Researcher: The target is a TNT domain-containing protein from Listeria fleischmannii, possibly just one domain of it: MQKGIMEPNNGVIIGTEKIIALQRGETFGRIGSNYGKFVAPRGTNSDKLSLASGTDTSIYKEYVVVREIPKVEVADVAPWFDKPGGGKQMLLPQSIDDLLQAGYIREIKK

The starting design is a 64-residue minibinder: MKRFTVDVVEYKGKKYAFIYDHNSEAGQVFDYKTGELLKNINMYKEYESLLSFFYDVLKELFDN

Predicted starting complex, target first:
Amino acid sequence: MQKGIMEPNNGVIIGTEKIIALQRGETFGRIGSNYGKFVAPRGTNSDKLSLASGTDTSIYKEYVVVREIPKVEVADVAPWFDKPGGGKQMLLPQSIDDLLQAGYIREIKK
Amino acid sequence: MKRFTVDVVEYKGKKYAFIYDHNSEAGQVFDYKTGELLKNINMYKEYESLLSFFYDVLKELFDN
């Protein structure tokens, strides 16, 4: 069971990790609830994120950065769940909901 | 933070293996002994804990 799962290093390719600040005007999307912290650049194909098979890709929203967000962890996604990976994973320092309430991001509607 | 949780949960005398992806809030549950995929799962509402969600999944699968 455990041997078939790549858990080391949060599902990312070792050596690709870095910490950045997202600048005003940058965009990203999230598949999942506003309580999550994992996002990807706008329009990233979900197969590049090696998402678990139960994923509902219709739960997708996009956001634009209004105020600089420091301490964002970024890395390249490893292959997993028979998905190729290779996309960019971004881990926000706070949830989408927290960042919306604090005025750091705004949802891109239609 | 950790992207994946892998856990074994006992319910009504049997063990089940869960794989949960914190990115998309989705995952899978397996019969621990046989390895059979029982269900693809998605966290459709807020739960007190991840374990609470896992038990709710098992209740849906096995409670009448």

How does it sit?

Modeller: Every structure and binding change here is a computed prediction, not an observation. The binder lays its strands and loops against a surface made largely of target loops. Binder Arg3 hydrogen-bonds to target Gln89 and the backbone of Leu49 and Ser50, while binder Phe4 rests against target Trp80 and Phe81. Binder Asp21 bonds to the backbone of target Ala52, binder Ser24 bonds to target Thr55, and binder Glu25 forms a salt bridge with target Arg30.

Researcher: The first step is Val6Lys, in the binder's first strand. What happens?

Modeller: It is predicted to be tolerated, with no clear gain. Valine lies against target Ile5, whereas lysine forms a salt bridge with target Glu7. Trading a hydrophobic contact for a charge pair seems to come out even, so the start remains the working design.

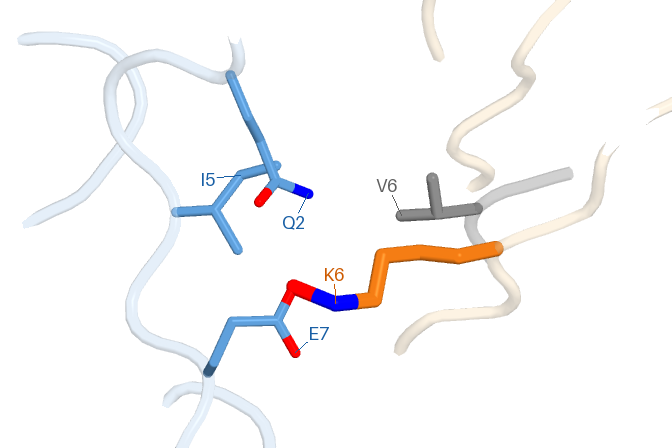
Val6Lys beside target Gln2, Ile5 and Glu7, with the old side chain gray, the new one orange and target residues blue. Each close-up shows one of several predicted models, with close polar atoms joined by dashes; a bond that most other predictions lack is treated as absent in the text.

Researcher: What about Thr5Arg in the first strand with Asn40Tyr in the fourth?

Modeller: Predicted binding is about the same. Neither residue at binder position 5 holds a steady target contact. Tyrosine extends the asparagine's contact with target Ser53 to Gly54, but binder Ala26 loses Gly54, and contacts shift around the binder's N-terminus. Neither mutation is kept.

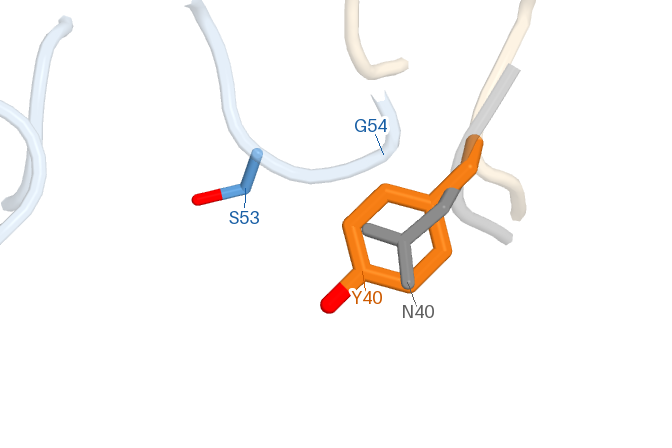
Asn40Tyr with target Ser53 and Gly54.

Researcher: And Asp21Leu with Phe30Arg, in the second and third strands?

Modeller: The pair is predicted to weaken binding and is dropped. Leucine cannot make the aspartate's side-chain hydrogen bond to the backbone of target Ala52, and arginine puts a charge where phenylalanine met target Met1. Either could matter, but the variant cannot be placed reliably, so its contacts are unknown.

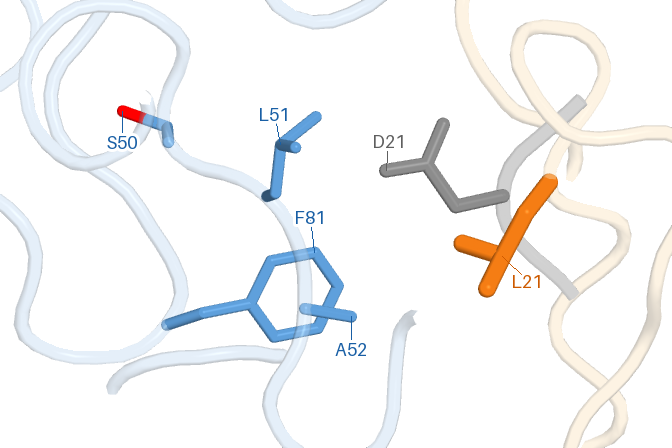
Asp21Leu among target Ser50, Leu51, Ala52 and Phe81.

Researcher: How does Arg3Tyr fare, in the binder's opening loop?

Modeller: It underperforms badly in silico, and no dependable bound arrangement emerges. Arginine lies along target Phe38 and reaches Gln89 and the backbone of Leu49 and Ser50. Its flexible chain ends in several hydrogen-bond donors, which a rigid ring with one hydroxyl probably cannot replace. Arginine stays.

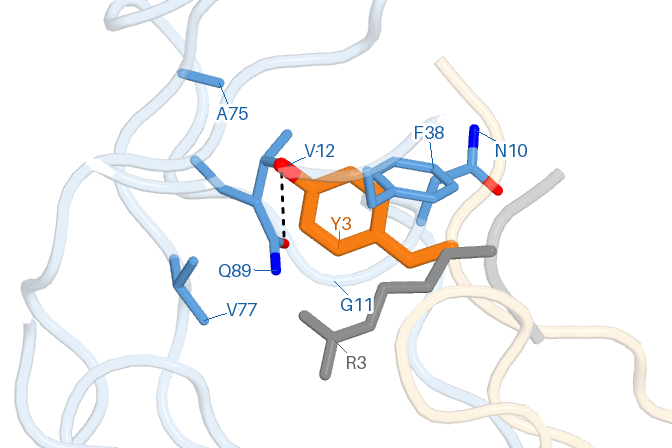
Arg3Tyr with nearby target residues including Asn10, Phe38 and Gln89.

Researcher: What do Lys2Asn and Asn40Ser do together?

Modeller: They leave predicted binding essentially unchanged. Binder position 2 only grazes target Asn10 and Phe38 either way. Serine replaces the asparagine's packing against target Ser53 with a hydrogen bond to its backbone, but bonds elsewhere to target Ser50 and Ala52 disappear. Gains and losses may cancel, and the working design stands.

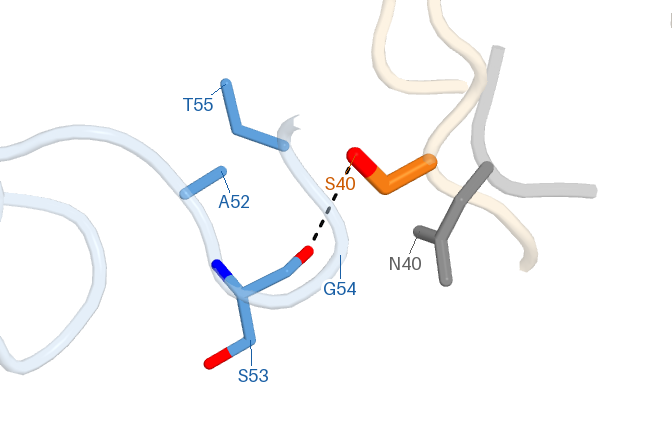
Asn40Ser beside target Ala52, Ser53, Gly54 and Thr55.

Researcher: Suppose the step is Arg3Gln with Ala26Ser, in the third strand.

Modeller: That design is predicted to bind far more weakly and is discarded, with its placement unresolved. Glutamine can hydrogen-bond, but it is shorter than arginine and neutral, so it may fail to bridge the same target groups. Binder Ala26 lay against target Gly54 and Thr55, and its mutation could contribute too.

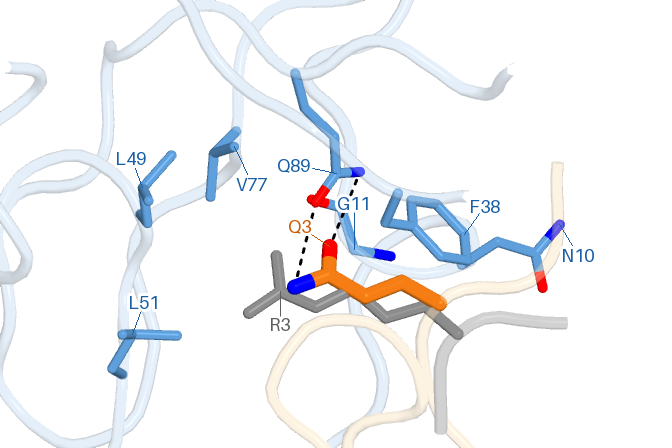
Arg3Gln with target neighbours including Phe38, Leu49 and Gln89.

Researcher: What comes of Val6Asn with Asn23Phe, in the loop after the second strand?

Modeller: The pair is predicted to strengthen binding, and both mutations enter the working design. Binder position 23 keeps its backbone hydrogen bond to target Arg30 and its contacts with Phe38 and Leu51, while the ring also reaches target Val39 and Leu49. That hydrophobic patch plausibly suits phenylalanine better than a small amide. Binder Asn6 trades target Ile5 for a hydrogen bond to Glu7, so the credit cannot be assigned to one mutation.

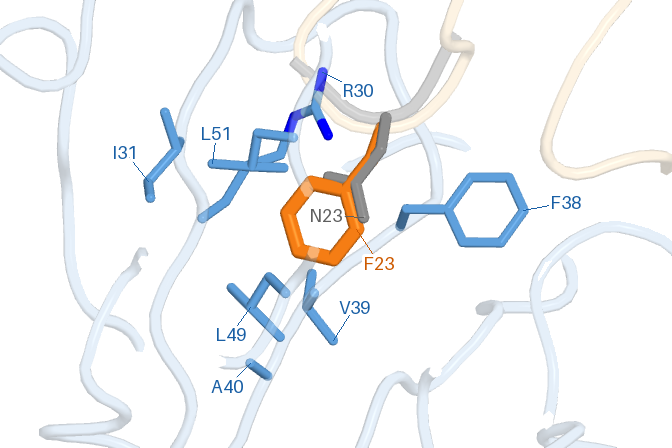
Asn23Phe amid target residues including Phe38, Val39, Leu49 and Leu51.

Researcher: And Phe4Glu, in the first strand?

Modeller: It is predicted to be damaging, so phenylalanine stays. The ring touches target Glu7, Gly11, Trp80 and Phe81, and its backbone bonds to target Asn10. Glutamate retains only Trp80, and binder Asn6 loses its bond to target Glu7. A carboxylate probably fits poorly beside aromatic rings and another acid.

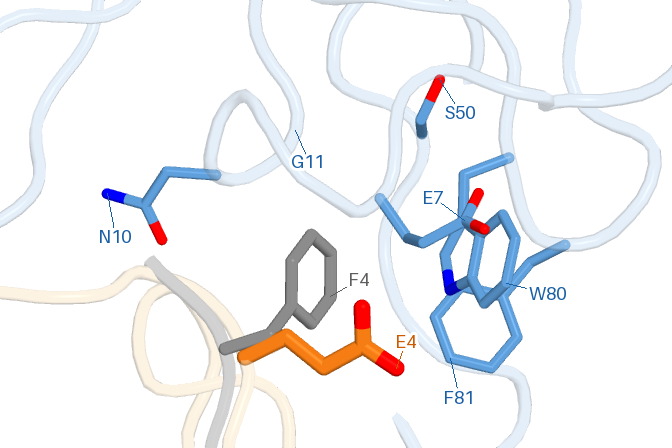
Phe4Glu with target residues including Glu7, Trp80 and Phe81.

Researcher: How about two loop mutations, Arg3Glu and Glu46Ala?

Modeller: The variant is predicted to bind much worse and is set aside. It has no trustworthy placement. Binder Glu46 only brushed target Tyr35, so suspicion falls on position 3, where an acid cannot donate hydrogen bonds to backbone carbonyls. This step does not separate the two, though.

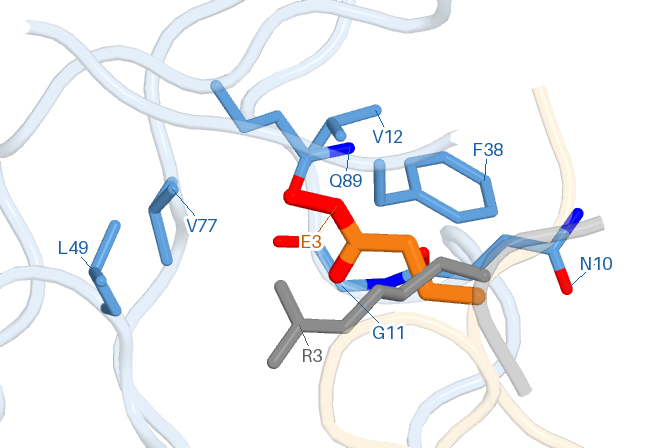
Arg3Glu near target residues including Asn10, Phe38, Leu49 and Gln89.

Researcher: What does Lys2Pro do in the opening loop?

Modeller: It outperforms the working design in silico and is carried forward. The contacts do not explain this, since lysine lay against target Asn10 and proline only skims Asn10 and Phe38. Proline restricts the backbone and might steady neighbouring binder Arg3, but that is conjecture.

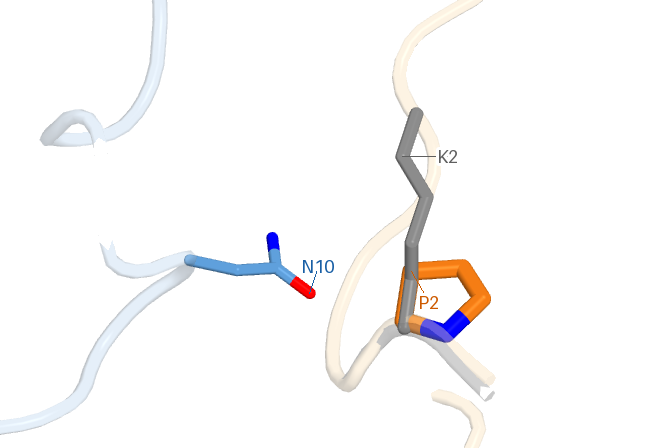
Lys2Pro beside target Asn10.

Researcher: Next is Glu46Arg with Ser52Asp, in the binder's helix.

Modeller: Together they are predicted to be advantageous, and both join the working design. Arginine settles against target Tyr35, which glutamate hardly reached, and its flat, charged tip generally suits aromatic rings. Binder position 52 has no steady target contact before or after, although an indirect contribution cannot be excluded.

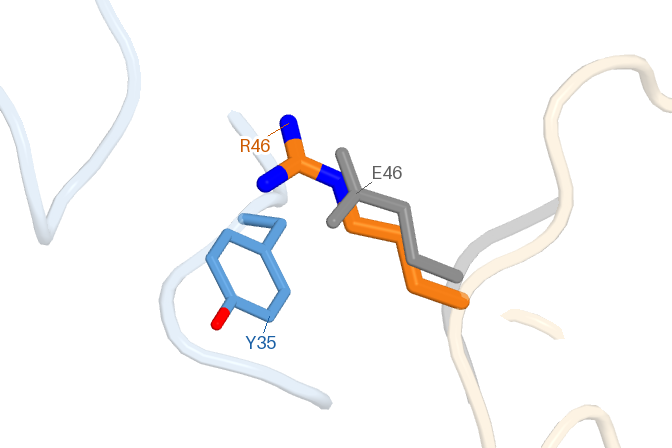
Glu46Arg beside target Tyr35.

Researcher: What about Ser24Tyr and Thr34Tyr, both in loops?

Modeller: They are predicted to weaken binding sharply, and neither is kept. Binder Ser24 sat against target Thr55 and hydrogen-bonded to it, while binder Thr34 only grazed target Lys3. Tyrosine may be too bulky for the serine's place, but the complex is too uncertain to show that.

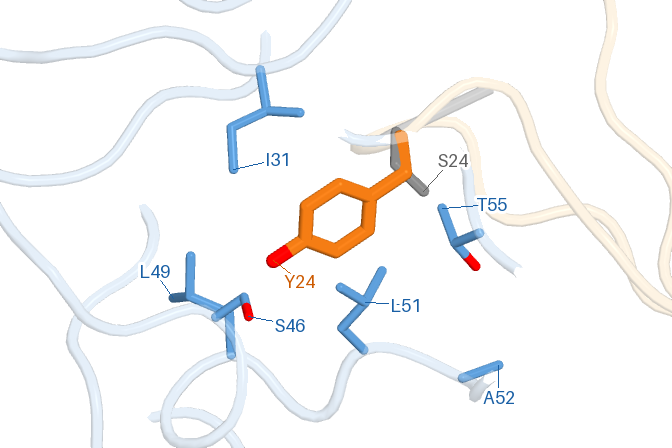
Ser24Tyr with target residues including Leu49, Leu51 and Thr55.

Researcher: And Arg3Asp by itself?

Modeller: It is predicted to be severely damaging and is rejected, with no credible bound structure. Aspartate has neither the length to lie along target Phe38 as arginine does nor its donors for the target backbone. The tyrosine, glutamine and glutamate variants also fare badly, which suggests that this site needs reach, donors and perhaps positive charge together.

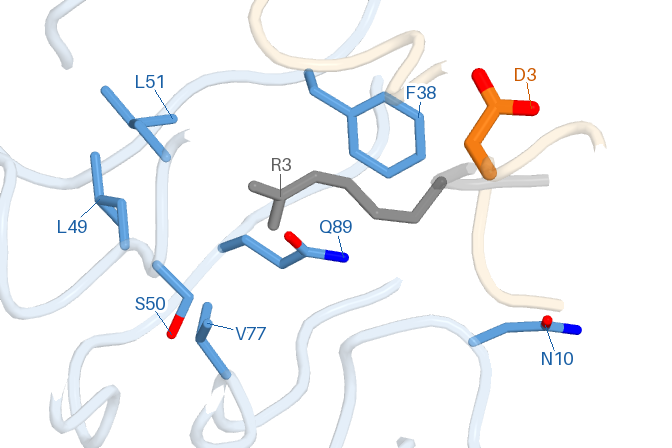
Arg3Asp among target residues including Phe38, Leu49, Ser50 and Gln89.

Researcher: What happens with Ile19Leu, in the second strand?

Modeller: The model predicts that it is tolerated. Isoleucine touches target Ile5, Trp80 and Phe81, whereas leucine keeps only Phe81. The lost contacts apparently matter little when a similar hydrophobic side chain remains. The working design keeps isoleucine.

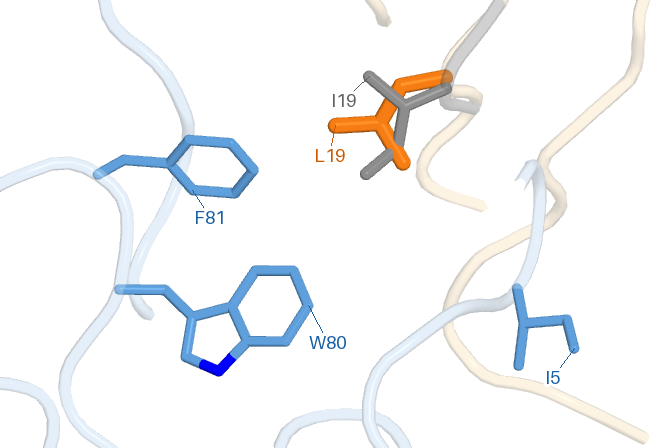
Ile19Leu with target Ile5, Trp80 and Phe81.

Researcher: How do the loop neighbours Lys33Leu and Thr34Tyr fare?

Modeller: They come out level in silico and are not adopted. Binder position 33 goes from a faint touch of target Met1 to a bond between their backbones, and position 34 shifts its glancing contact from target Lys3 to Met1. Elsewhere, hydrogen bonds to target Asn10, Ser50 and Ala52 are lost. Since Thr34Tyr is tolerated here, Ser24Tyr is the likelier cause of their earlier joint loss.

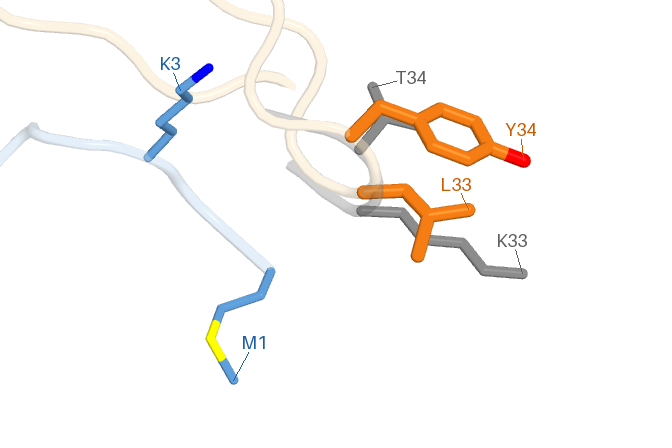
Lys33Leu and Thr34Tyr with target Met1 and Lys3.

Researcher: What about His22Asn in a loop, with Asn42Ile in the fourth strand?

Modeller: Predicted binding hardly moves, so neither is retained. Both histidine and asparagine at binder position 22 lie against target Phe38. Isoleucine gives up the hydrogen bonds from binder Asn42 to the backbone of target Gly54 and Asp56 and simply rests against Asp56, suggesting that those bonds are replaceable.

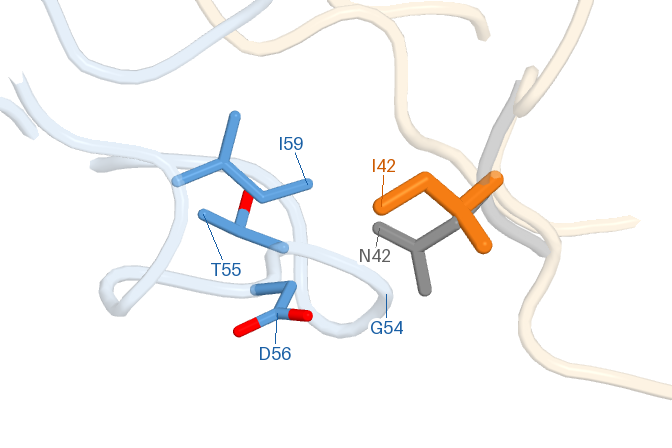
Asn42Ile beside target Gly54, Thr55, Asp56 and Ile59.

Researcher: And His22Asn paired with Phe4Tyr?

Modeller: This pair is also predicted to be tolerated, leaving the working design unchanged. Binder Asn22 again meets target Phe38. Tyrosine keeps the contacts with target Gly11, Trp80 and Phe81, loses Glu7, and hydrogen-bonds to the backbone of Ser50. Set beside Phe4Glu, this suggests that the aromatic ring is what matters.

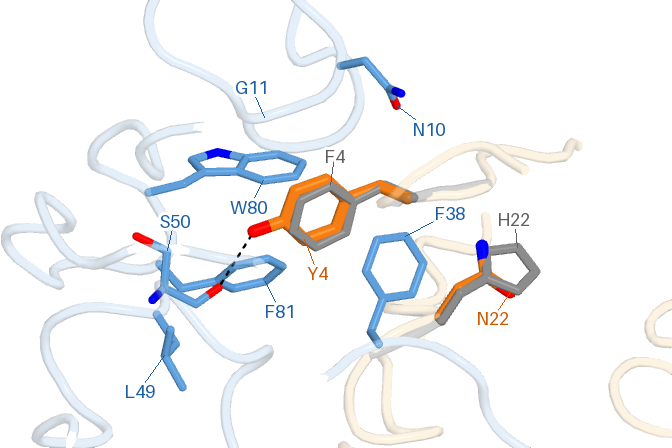
Phe4Tyr and His22Asn with target residues including Phe38, Ser50, Trp80 and Phe81.

Researcher: What do Phe23Tyr and Lys33Glu give?

Modeller: The variant is predicted to bind about equally well and is not carried forward. Tyrosine preserves the ring's hydrophobic contacts and adds hydrogen bonds to the backbone of target Val39 and Ala40, which may only repay the cost of taking its hydroxyl out of water. Binder position 33 loses its faint contact with target Met1.

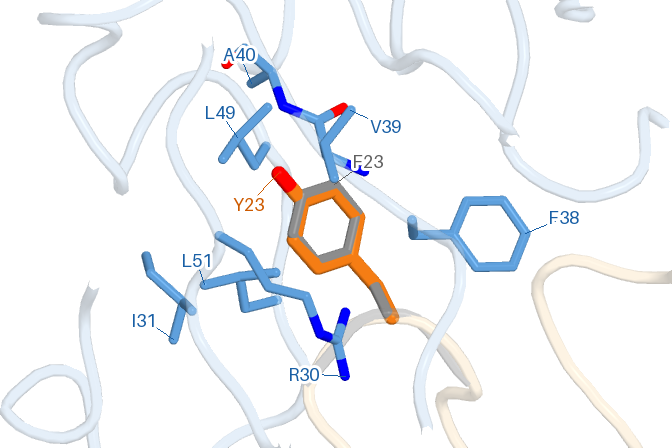
Phe23Tyr amid target residues including Val39, Ala40, Leu49 and Leu51.

Researcher: And Glu25Trp in the third strand, with Thr34Gln?

Modeller: That design underperforms by a wide margin in silico and is dropped. Glutamate had a salt bridge with target Arg30 and hydrogen bonds to the side chain and backbone of Ser33. Tryptophan loses these and lies against target Tyr35 and Gly36, while bonds elsewhere to target Asn10, Ser50 and Ala52 also go. Binder position 34 loses only its slight touch of target Lys3, so the missing glutamate is the likelier cause, though it is not isolated.

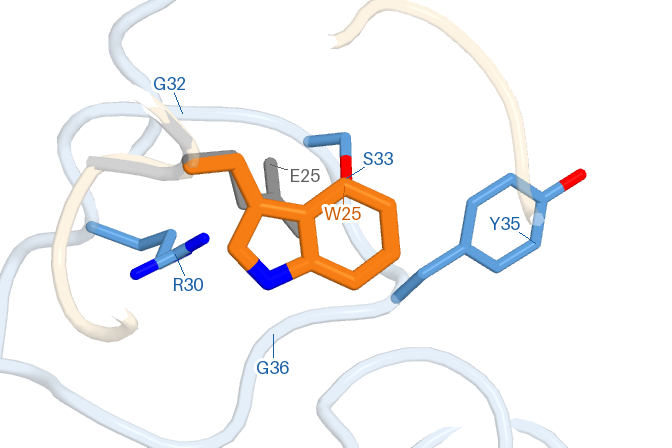
Glu25Trp with target Arg30, Gly32, Ser33, Tyr35 and Gly36.

Researcher: Which design is best overall?

Modeller: The one carrying Lys2Pro, Val6Asn, Asn23Phe, Glu46Arg and Ser52Asp, which is predicted to bind far more tightly than the start: MPRFTNDVVEYKGKKYAFIYDHFSEAGQVFDYKTGELLKNINMYKRYESLLDFFYDVLKELFDN

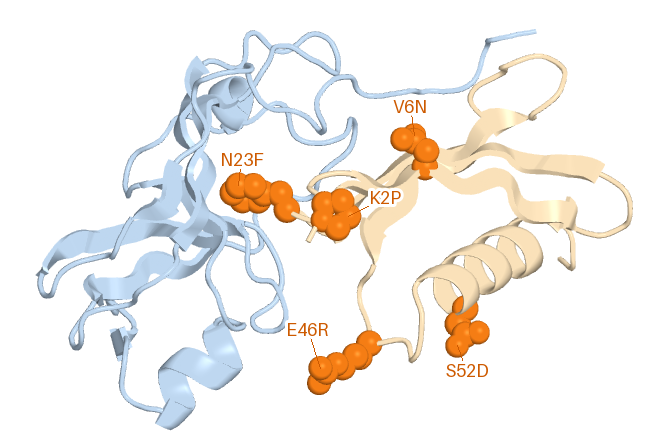
The final complex, with the target pale blue, the binder pale orange and side chains that differ from the start as orange spheres.

Researcher: So what does this target want from a binder?

Modeller: The predictions most clearly favor arginine at binder position 3, reaching target Gln89 and the backbone of Leu49 and Ser50, and an aromatic ring at position 4, against target Trp80 and Phe81. Proline is favored at binder position 2. With less certainty, because the mutations came in pairs, they favor binder Glu25 facing target Arg30 and Ser33, an aromatic ring at binder position 23 in the hydrophobic patch, and the short hydrogen-bonding side chains of binder Asp21 and Ser24. Binder Arg46, against target Tyr35, is favored together with binder Asp52.

Binder positions 6, 19, 22, 33, 40 and 42 appear more forgiving, and extra hydrogen bonds do not by themselves promise a predicted gain. The predictions argue against replacing binder Arg3, putting an acid at position 4 and, probably, placing bulky rings at positions 24 and 25.